A protein surface that mixes acidic side chains, exposed backbone and nonpolar residues asks a binder to cover the greasy patches without leaving polar groups buried and unpartnered. Here that surface belongs to a Zn-ribbon domain-containing OB-fold protein from Actinomycetes, and the binder is a nanobody. Every structure and binding outcome below comes from computation, not experiment.

Target sequence: MDPSPFSGGTMDLRDVPAPDLDDPLFQGYWAGTAKGKLILPRCSGCERMNWPPRAMCPHCRSLKFEWEEHRPSGTLFSWTVVGRATAPGYREVPYTVGIIALDDAPVRLMGTVVGVEPDDIAMDMPLSARFTKAGSSLEFTVVQWGPALSRPVSSI

Starting nanobody: EVQLVESGGGLVQTGGSLRLSCTASGSISSMIVMGWYRQVPGTQYELVAGIIKAGFIFYEDSVKGRFTISRDNAKNTLYLQMNSLKPEDTGMYYCAGLRAGSSRNSWGQGTQVTVSS

Structure prediction before any mutation:
Amino acid sequence: MDPSPFSGGTMDLRDVPAPDLDDPLFQGYWAGTAKGKLILPRCSGCERMNWPPRAMCPHCRSLKFEWEEHRPSGTLFSWTVVGRATAPGYREVPYTVGIIALDDAPVRLMGTVVGVEPDDIAMDMPLSARFTKAGSSLEFTVVQWGPALSRPVSSI
Amino acid sequence: EVQLVESGGGLVQTGGSLRLSCTASGSISSMIVMGWYRQVPGTQYELVAGIIKAGFIFYEDSVKGRFTISRDNAKNTLYLQMNSLKPEDTGMYYCAGLRAGSSRNSWGQGTQVTVSS
């Protein structure tokens, strides 16, 4: 299993506290990141994506969801540069937190943006996910996003 | 926009080597990521190798250990050294890059690599 295409510029995440890995709303997601995959829930009733996960589909009220793999690629929708080390385990400042619009689904994910200086960041820039080990006593895998080359829409 | 021009393609026997070059009309020092794609006719483009400004490098599994990407900011050139070439490496190779502050990749016209058995 290969990691994301870009692994440079990672933060030290050993002190980041683990999420509730047993939370049934997120279980498929965390199981996916542990395998280097983006696994996201889709409503079985109306086939819409359910992110962030909710126990009942807000569109058709189904209680049934299917977890499916998505490509770890997207574009930067919005971001903020964090200048103070206030979040548990995120000690190195400054760092960037972004909202990433996935390429293959109408889903926006939050995650750190690494491998690019704040002054070089642009809206809609292509990004790819990397799957980075975090935690120490209870290890887990987070998604970080780095600069990428998107596939061309058409030949030149 | 920045123009990228590839060179160095050609016909080579299995086991041979080629070095592709990609020269930019503007400075590559502002390119936050650059890379090489390849396409075999009738297939999707495949990202072969990439390099980000911070020095991080990616290779597709099938070329790892055989291909080496590098950039030389002083010469304004991105390179792909291809060793131990196989017939399945045959295709059109494209240079691509993303400049700081841009949301769109720049692409070259491509250079043909043909590996004969």

Numbering is sequential along each chain, with no antibody scheme, and residues are the nanobody's unless assigned to the target. Each round mutates the reference, the best design so far, and its mutations are kept only if they improve on it.

Round 1 tries p.Ser103Glu + p.Asn105Ser in CDR3. Ser103 rests against target Asp124, while Asn105 touches target Leu149 and hydrogen-bonds to target Ser150. Predicted affinity decreases. No reliable bound arrangement emerges, but repulsion between glutamate and aspartate, or serine's shorter reach, could be responsible.

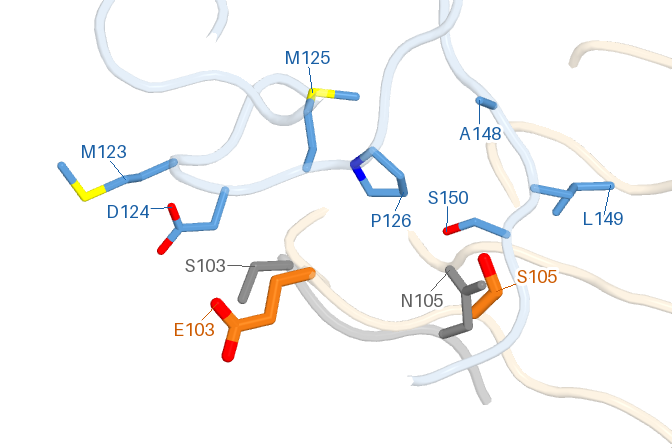
The p.Ser103Glu + p.Asn105Ser mutations, with old side chains gray, new ones orange, and target residues including Asp124, Leu149 and Ser150 blue. Dashes in these pictures mark polar contacts in a single prediction; the text goes by what most predictions agree on, which may be fewer bonds.

Round 2 makes p.Gly35Arg in CDR1, where glycine grazes target Leu149. Predicted binding is much weaker, and the complex cannot be placed confidently. A long, charged side chain probably fits badly beside this leucine.

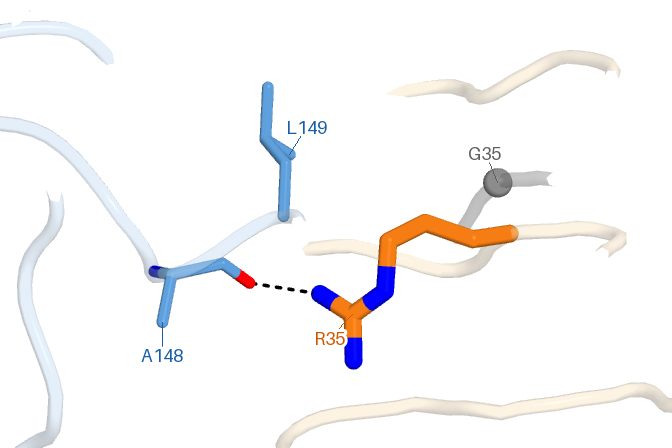
The p.Gly35Arg mutation beside target Ala148 and Leu149.

Round 3 combines p.Ile32Phe + p.Phe58Leu. Ile32 lies against target Val116, Asp120 and Pro147, and Phe58 against target Pro5. The variant is a far poorer predicted binder, with no dependable structure. A ring may crowd position 32, though the change at 58 could also matter.

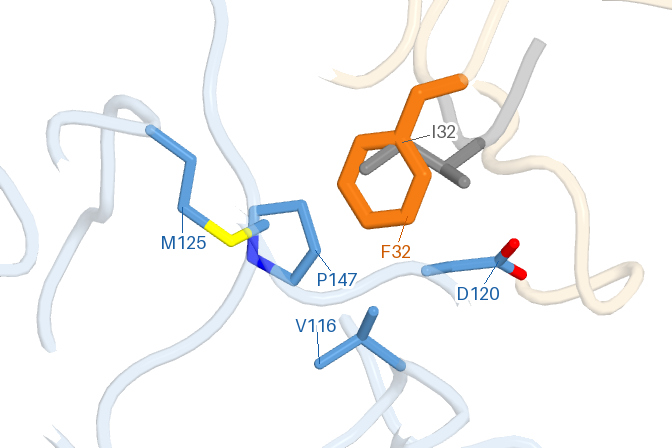
The p.Ile32Phe mutation among target Val116, Asp120, Met125 and Pro147.

Round 4 introduces p.Phe56Trp + p.Gly97Ser. Phe56 in CDR2 contacts target Pro5 through Gly8, and Gly97 brushes target Leu149. Predicted affinity increases, and this becomes the reference. Trp56 lies against target Arg130, while Ser97 remains a marginal contact. A broad indole suits arginine's flat, charged group, which may explain the gain, although neither mutation is tested alone.

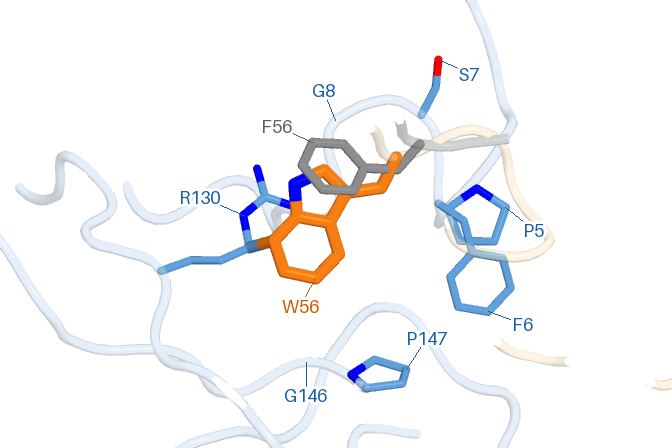
The p.Phe56Trp mutation with target Pro5 through Gly8 and Arg130.

Round 5 tests p.Ile32Val + p.Ile52Val. Ile32 meets target Val116, Asp120 and Pro147, and Ile52 now touches that same proline. Predicted binding is stronger, so both valines are carried forward. They keep the same partners, leaving the gain unexplained by contacts; slightly smaller branched side chains may simply settle more easily.

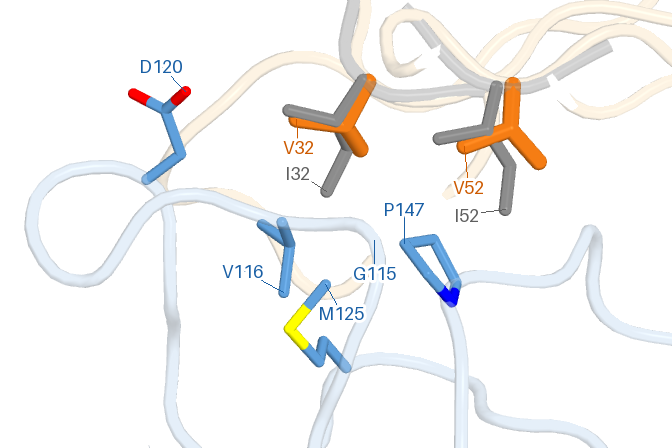
The p.Ile32Val + p.Ile52Val mutations near target Val116, Asp120 and Pro147.

Round 6 pairs p.Val33Leu + p.Trp56Phe. Val33 covers target Pro147, Ala148 and Leu149, and Trp56 meets target Arg130. The pair is predicted to be severely damaging. Leu33 keeps those neighbors, but the nanobody shifts and Phe56 contacts target Pro3 and Gly8. Hydrogen bonds from Tyr37 to target Ser150 and from Gln44 to target Arg151 disappear, suggesting that the disturbance spreads to the framework.

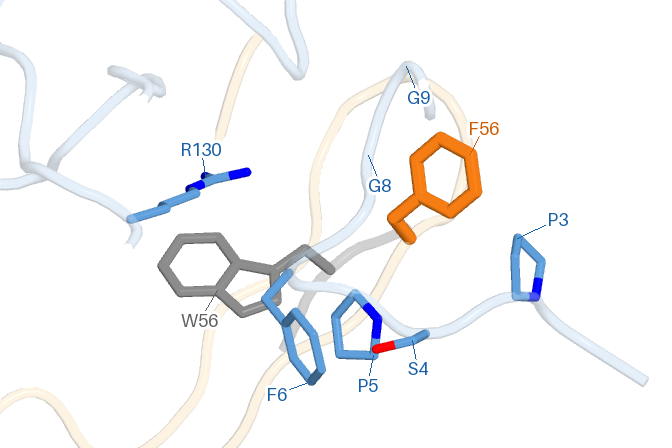
The p.Trp56Phe mutation with target Pro3, Gly8 and Arg130.

Round 7 makes p.Ser97His + p.Gly101Arg. Ser97 skims target Leu149, and Gly101 forms a backbone-to-backbone hydrogen bond with target Asp120. The mutations are predicted to be tolerated, without improvement, so the reference stands. His97 remains peripheral; Arg101 preserves the bond and adds another to the backbone of target Asp119. The cost of ordering a flexible arginine may offset its extra contacts.

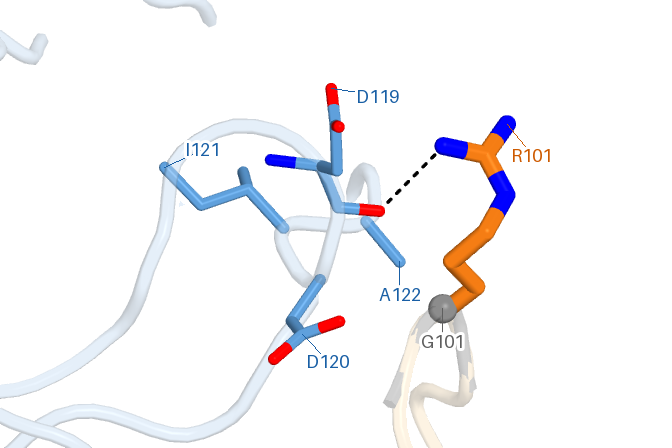
The p.Gly101Arg mutation beside target Asp119 and Asp120.

Round 8 tries p.Gly35Leu + p.Ser103Arg, replacing residues that graze target Leu149 and contact target Asp124, respectively. Predicted affinity is much lower, and no credible complex results. As in round 2, bulk at 35 is suspect, although the arginine may contribute.

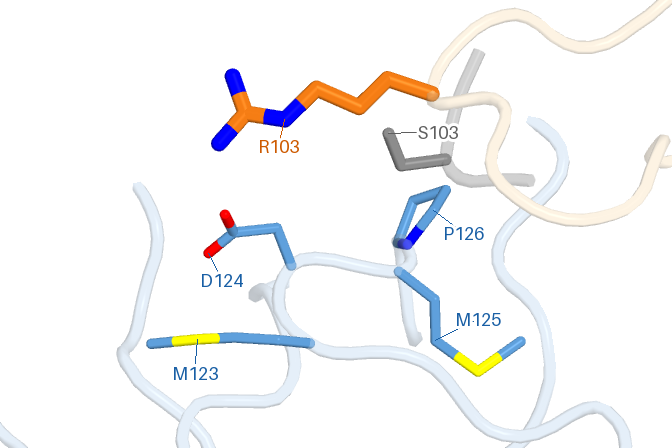
The p.Ser103Arg mutation near target Met123 through Pro126.

Round 9 applies p.Ala96Gly, removing a methyl group that touches target Leu149. Predicted affinity is higher, making this the reference. Gly96 hardly reaches the leucine, but framework Trp107 now lies against it. Removing the methyl plausibly admits the larger ring, outweighing the loss of Tyr37's hydrogen bond to the backbone of target Ser150.

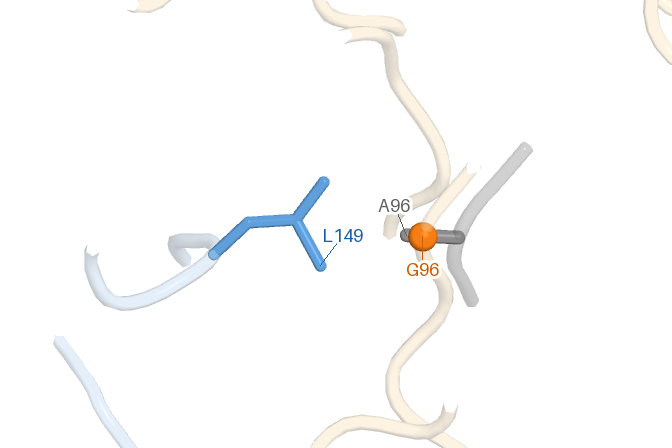
The p.Ala96Gly mutation beside target Leu149.

Round 10 tests p.Gly35Phe, again at the glycine bordering target Leu149. Predicted binding is far weaker, with no trustworthy placement. Since phenylalanine is nonpolar, size seems sufficient to cause trouble here, even without charge.

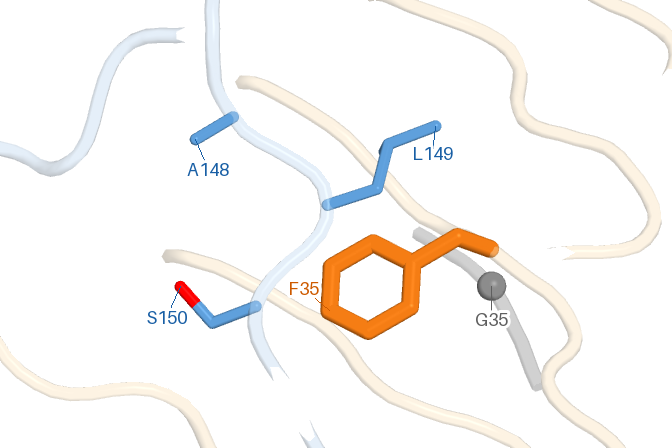
The p.Gly35Phe mutation with target Ala148, Leu149 and Ser150.

Round 11 combines p.Gly35Phe + p.Ser103His, at the positions next to target Leu149 and Asp124. Predicted affinity decreases sharply. The new rings touch those respective residues, but Val33 loses target Ala148 and Leu149. Phe35 may make its contact by displacing a neighbor.

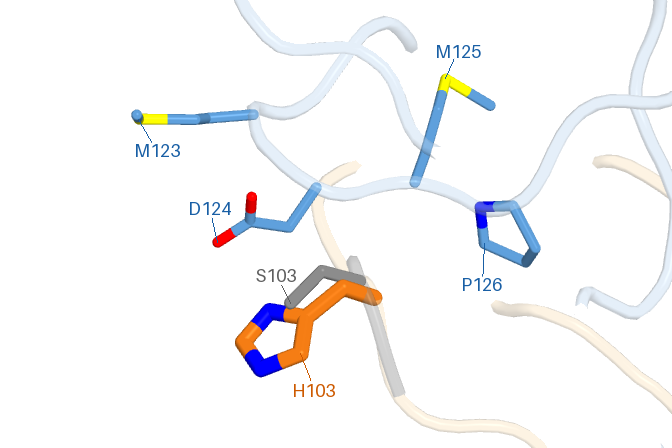
The p.Ser103His mutation near target Asp124 and Met125.

Round 12 introduces p.Leu98Tyr + p.Gly101Asn. Leu98 sits against target Pro126, and Gly101 bonds to the backbone of target Asp120. This is a poorer predicted binder. Tyr98 adds contact with target Met125, but Asn101 loses the backbone bond, and Ser103 and Asn105 lose packing contacts. CDR3 probably sits less well, despite a salt bridge gained between Lys53 and target Asp120.

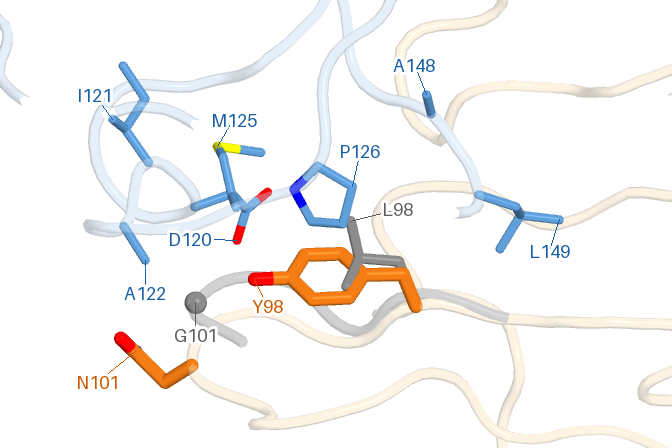
The p.Leu98Tyr + p.Gly101Asn mutations with target Asp120, Ala122, Met125 and Pro126.

Round 13 makes p.Val33Gly + p.Trp56Phe. Val33 spans target Pro147 through Leu149, and in the current reference Trp56 touches target Val114, Gly115, Arg130 and Gly146. Predicted affinity is far lower. Gly33 only brushes target Leu149, and Phe56 moves to target Gly8. Lost packing at either position, or both, is the likely cause.

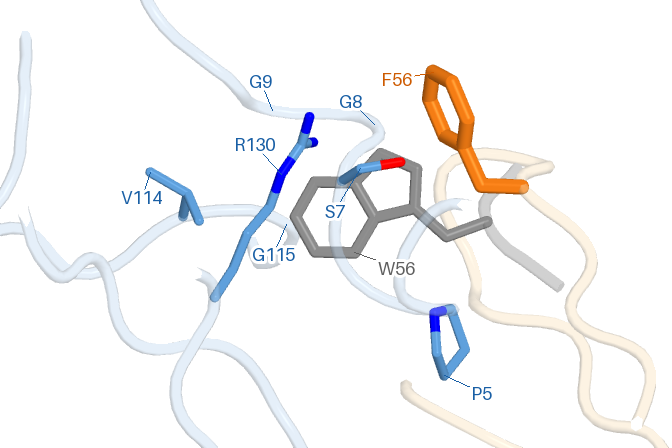
The p.Trp56Phe mutation with target Gly8, Val114, Gly115 and Arg130.

Round 14 tries p.Leu98Ile at the contact with target Pro126. Predicted affinity is essentially unchanged, and the reference keeps leucine. Ile98 retains the proline and reaches target Leu149, while Asn105 loses its contact there. Gains and losses across the interface appear to cancel.

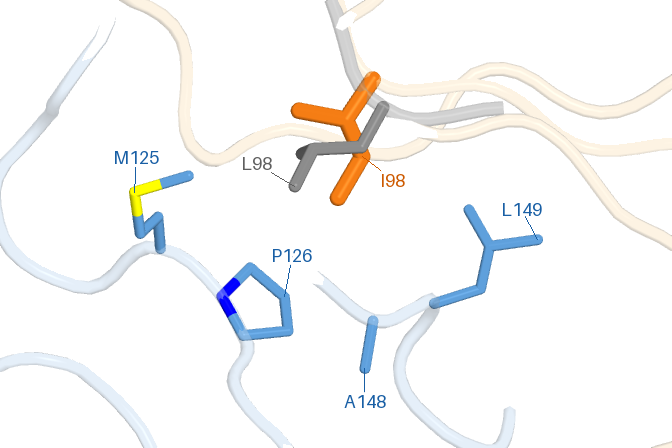
The p.Leu98Ile mutation near target Pro126 and Leu149.

Round 15 pairs p.Gly96Leu + p.Gly101Asp. Gly96 scarcely meets target Leu149, and Gly101 hydrogen-bonds to target Asp120. The combination is predicted to be highly damaging. Leu96 contacts target Leu149 and Pro152, while Trp107 loses the leucine. Asp101 keeps the backbone bond but brings negative charge near target aspartates. Crowding and repulsion are both plausible.

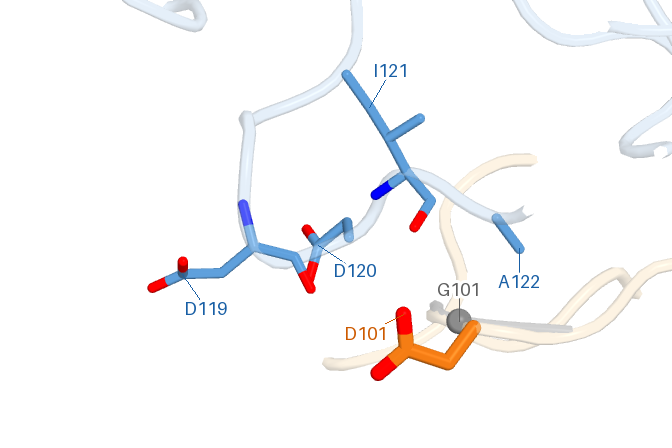
The p.Gly101Asp mutation beside target Asp119 and Asp120.

Round 16 tests p.Val52Gly + p.Gly101Pro. Val52 touches target Gly115 and Pro147, and Gly101 supplies the backbone bond to target Asp120. Predicted binding is much weaker. Gly52 has no lasting contact, and Pro101 loses the bond. Proline restricts the backbone and lacks an amide hydrogen, which may compound the missing valine.

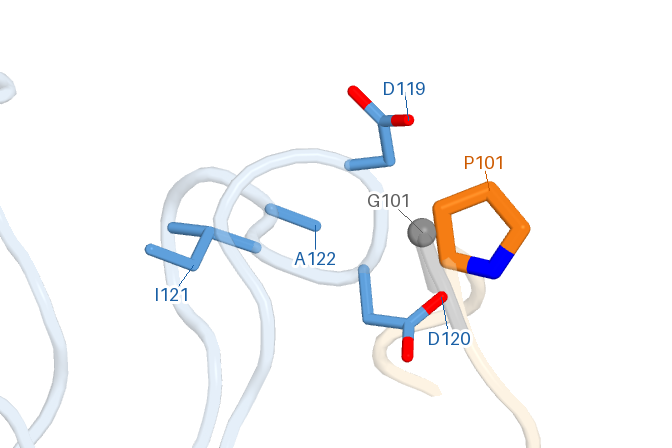
The p.Gly101Pro mutation with target Asp120 and Ala122.

The best design overall is the round 9 reference, carrying p.Ile32Val + p.Ile52Val + p.Phe56Trp + p.Ala96Gly + p.Gly97Ser. It is a far better predicted binder than the start, although confidence in its modelled interface is only moderate.

Final sequence: EVQLVESGGGLVQTGGSLRLSCTASGSISSMVVMGWYRQVPGTQYELVAGIVKAGWIFYEDSVKGRFTISRDNAKNTLYLQMNSLKPEDTGMYYCGSLRAGSSRNSWGQGTQVTVSS

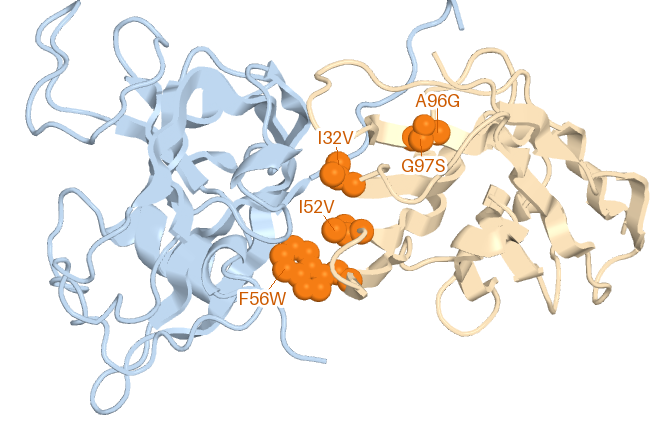
The whole final complex, with the target pale blue, the nanobody pale orange, and side chains that differ from the start as orange spheres.

For this target, the predictions favor compact nonpolar side chains around target Val116 and Pro147 through Leu149, supplied by valines at 32, 33 and 52. They favor tryptophan at 56 against target Arg130; both returns to phenylalanine fare badly, though each accompanies a mutation at 33. Beside target Leu149, they favor glycine at 35 and 96, apparently leaving room for Val33 and Trp107. Framework Tyr37, Gln44 and Tyr45 add hydrogen bonds and aromatic packing along target Leu149 through Ile156, but no alternatives are tested there.

In CDR3, the preferred pattern is leucine or isoleucine at 98 against target Pro126, glycine or arginine at 101 with its backbone bond to target Asp120, and the original Ser103 and Asn105. The predictions argue most clearly against bulk at 35. With less certainty, because the mutations come in pairs, they also discourage large residues at 32 and 96, glycine at 33 or 52, proline or asparagine at 101, and acidic side chains facing the target's aspartates.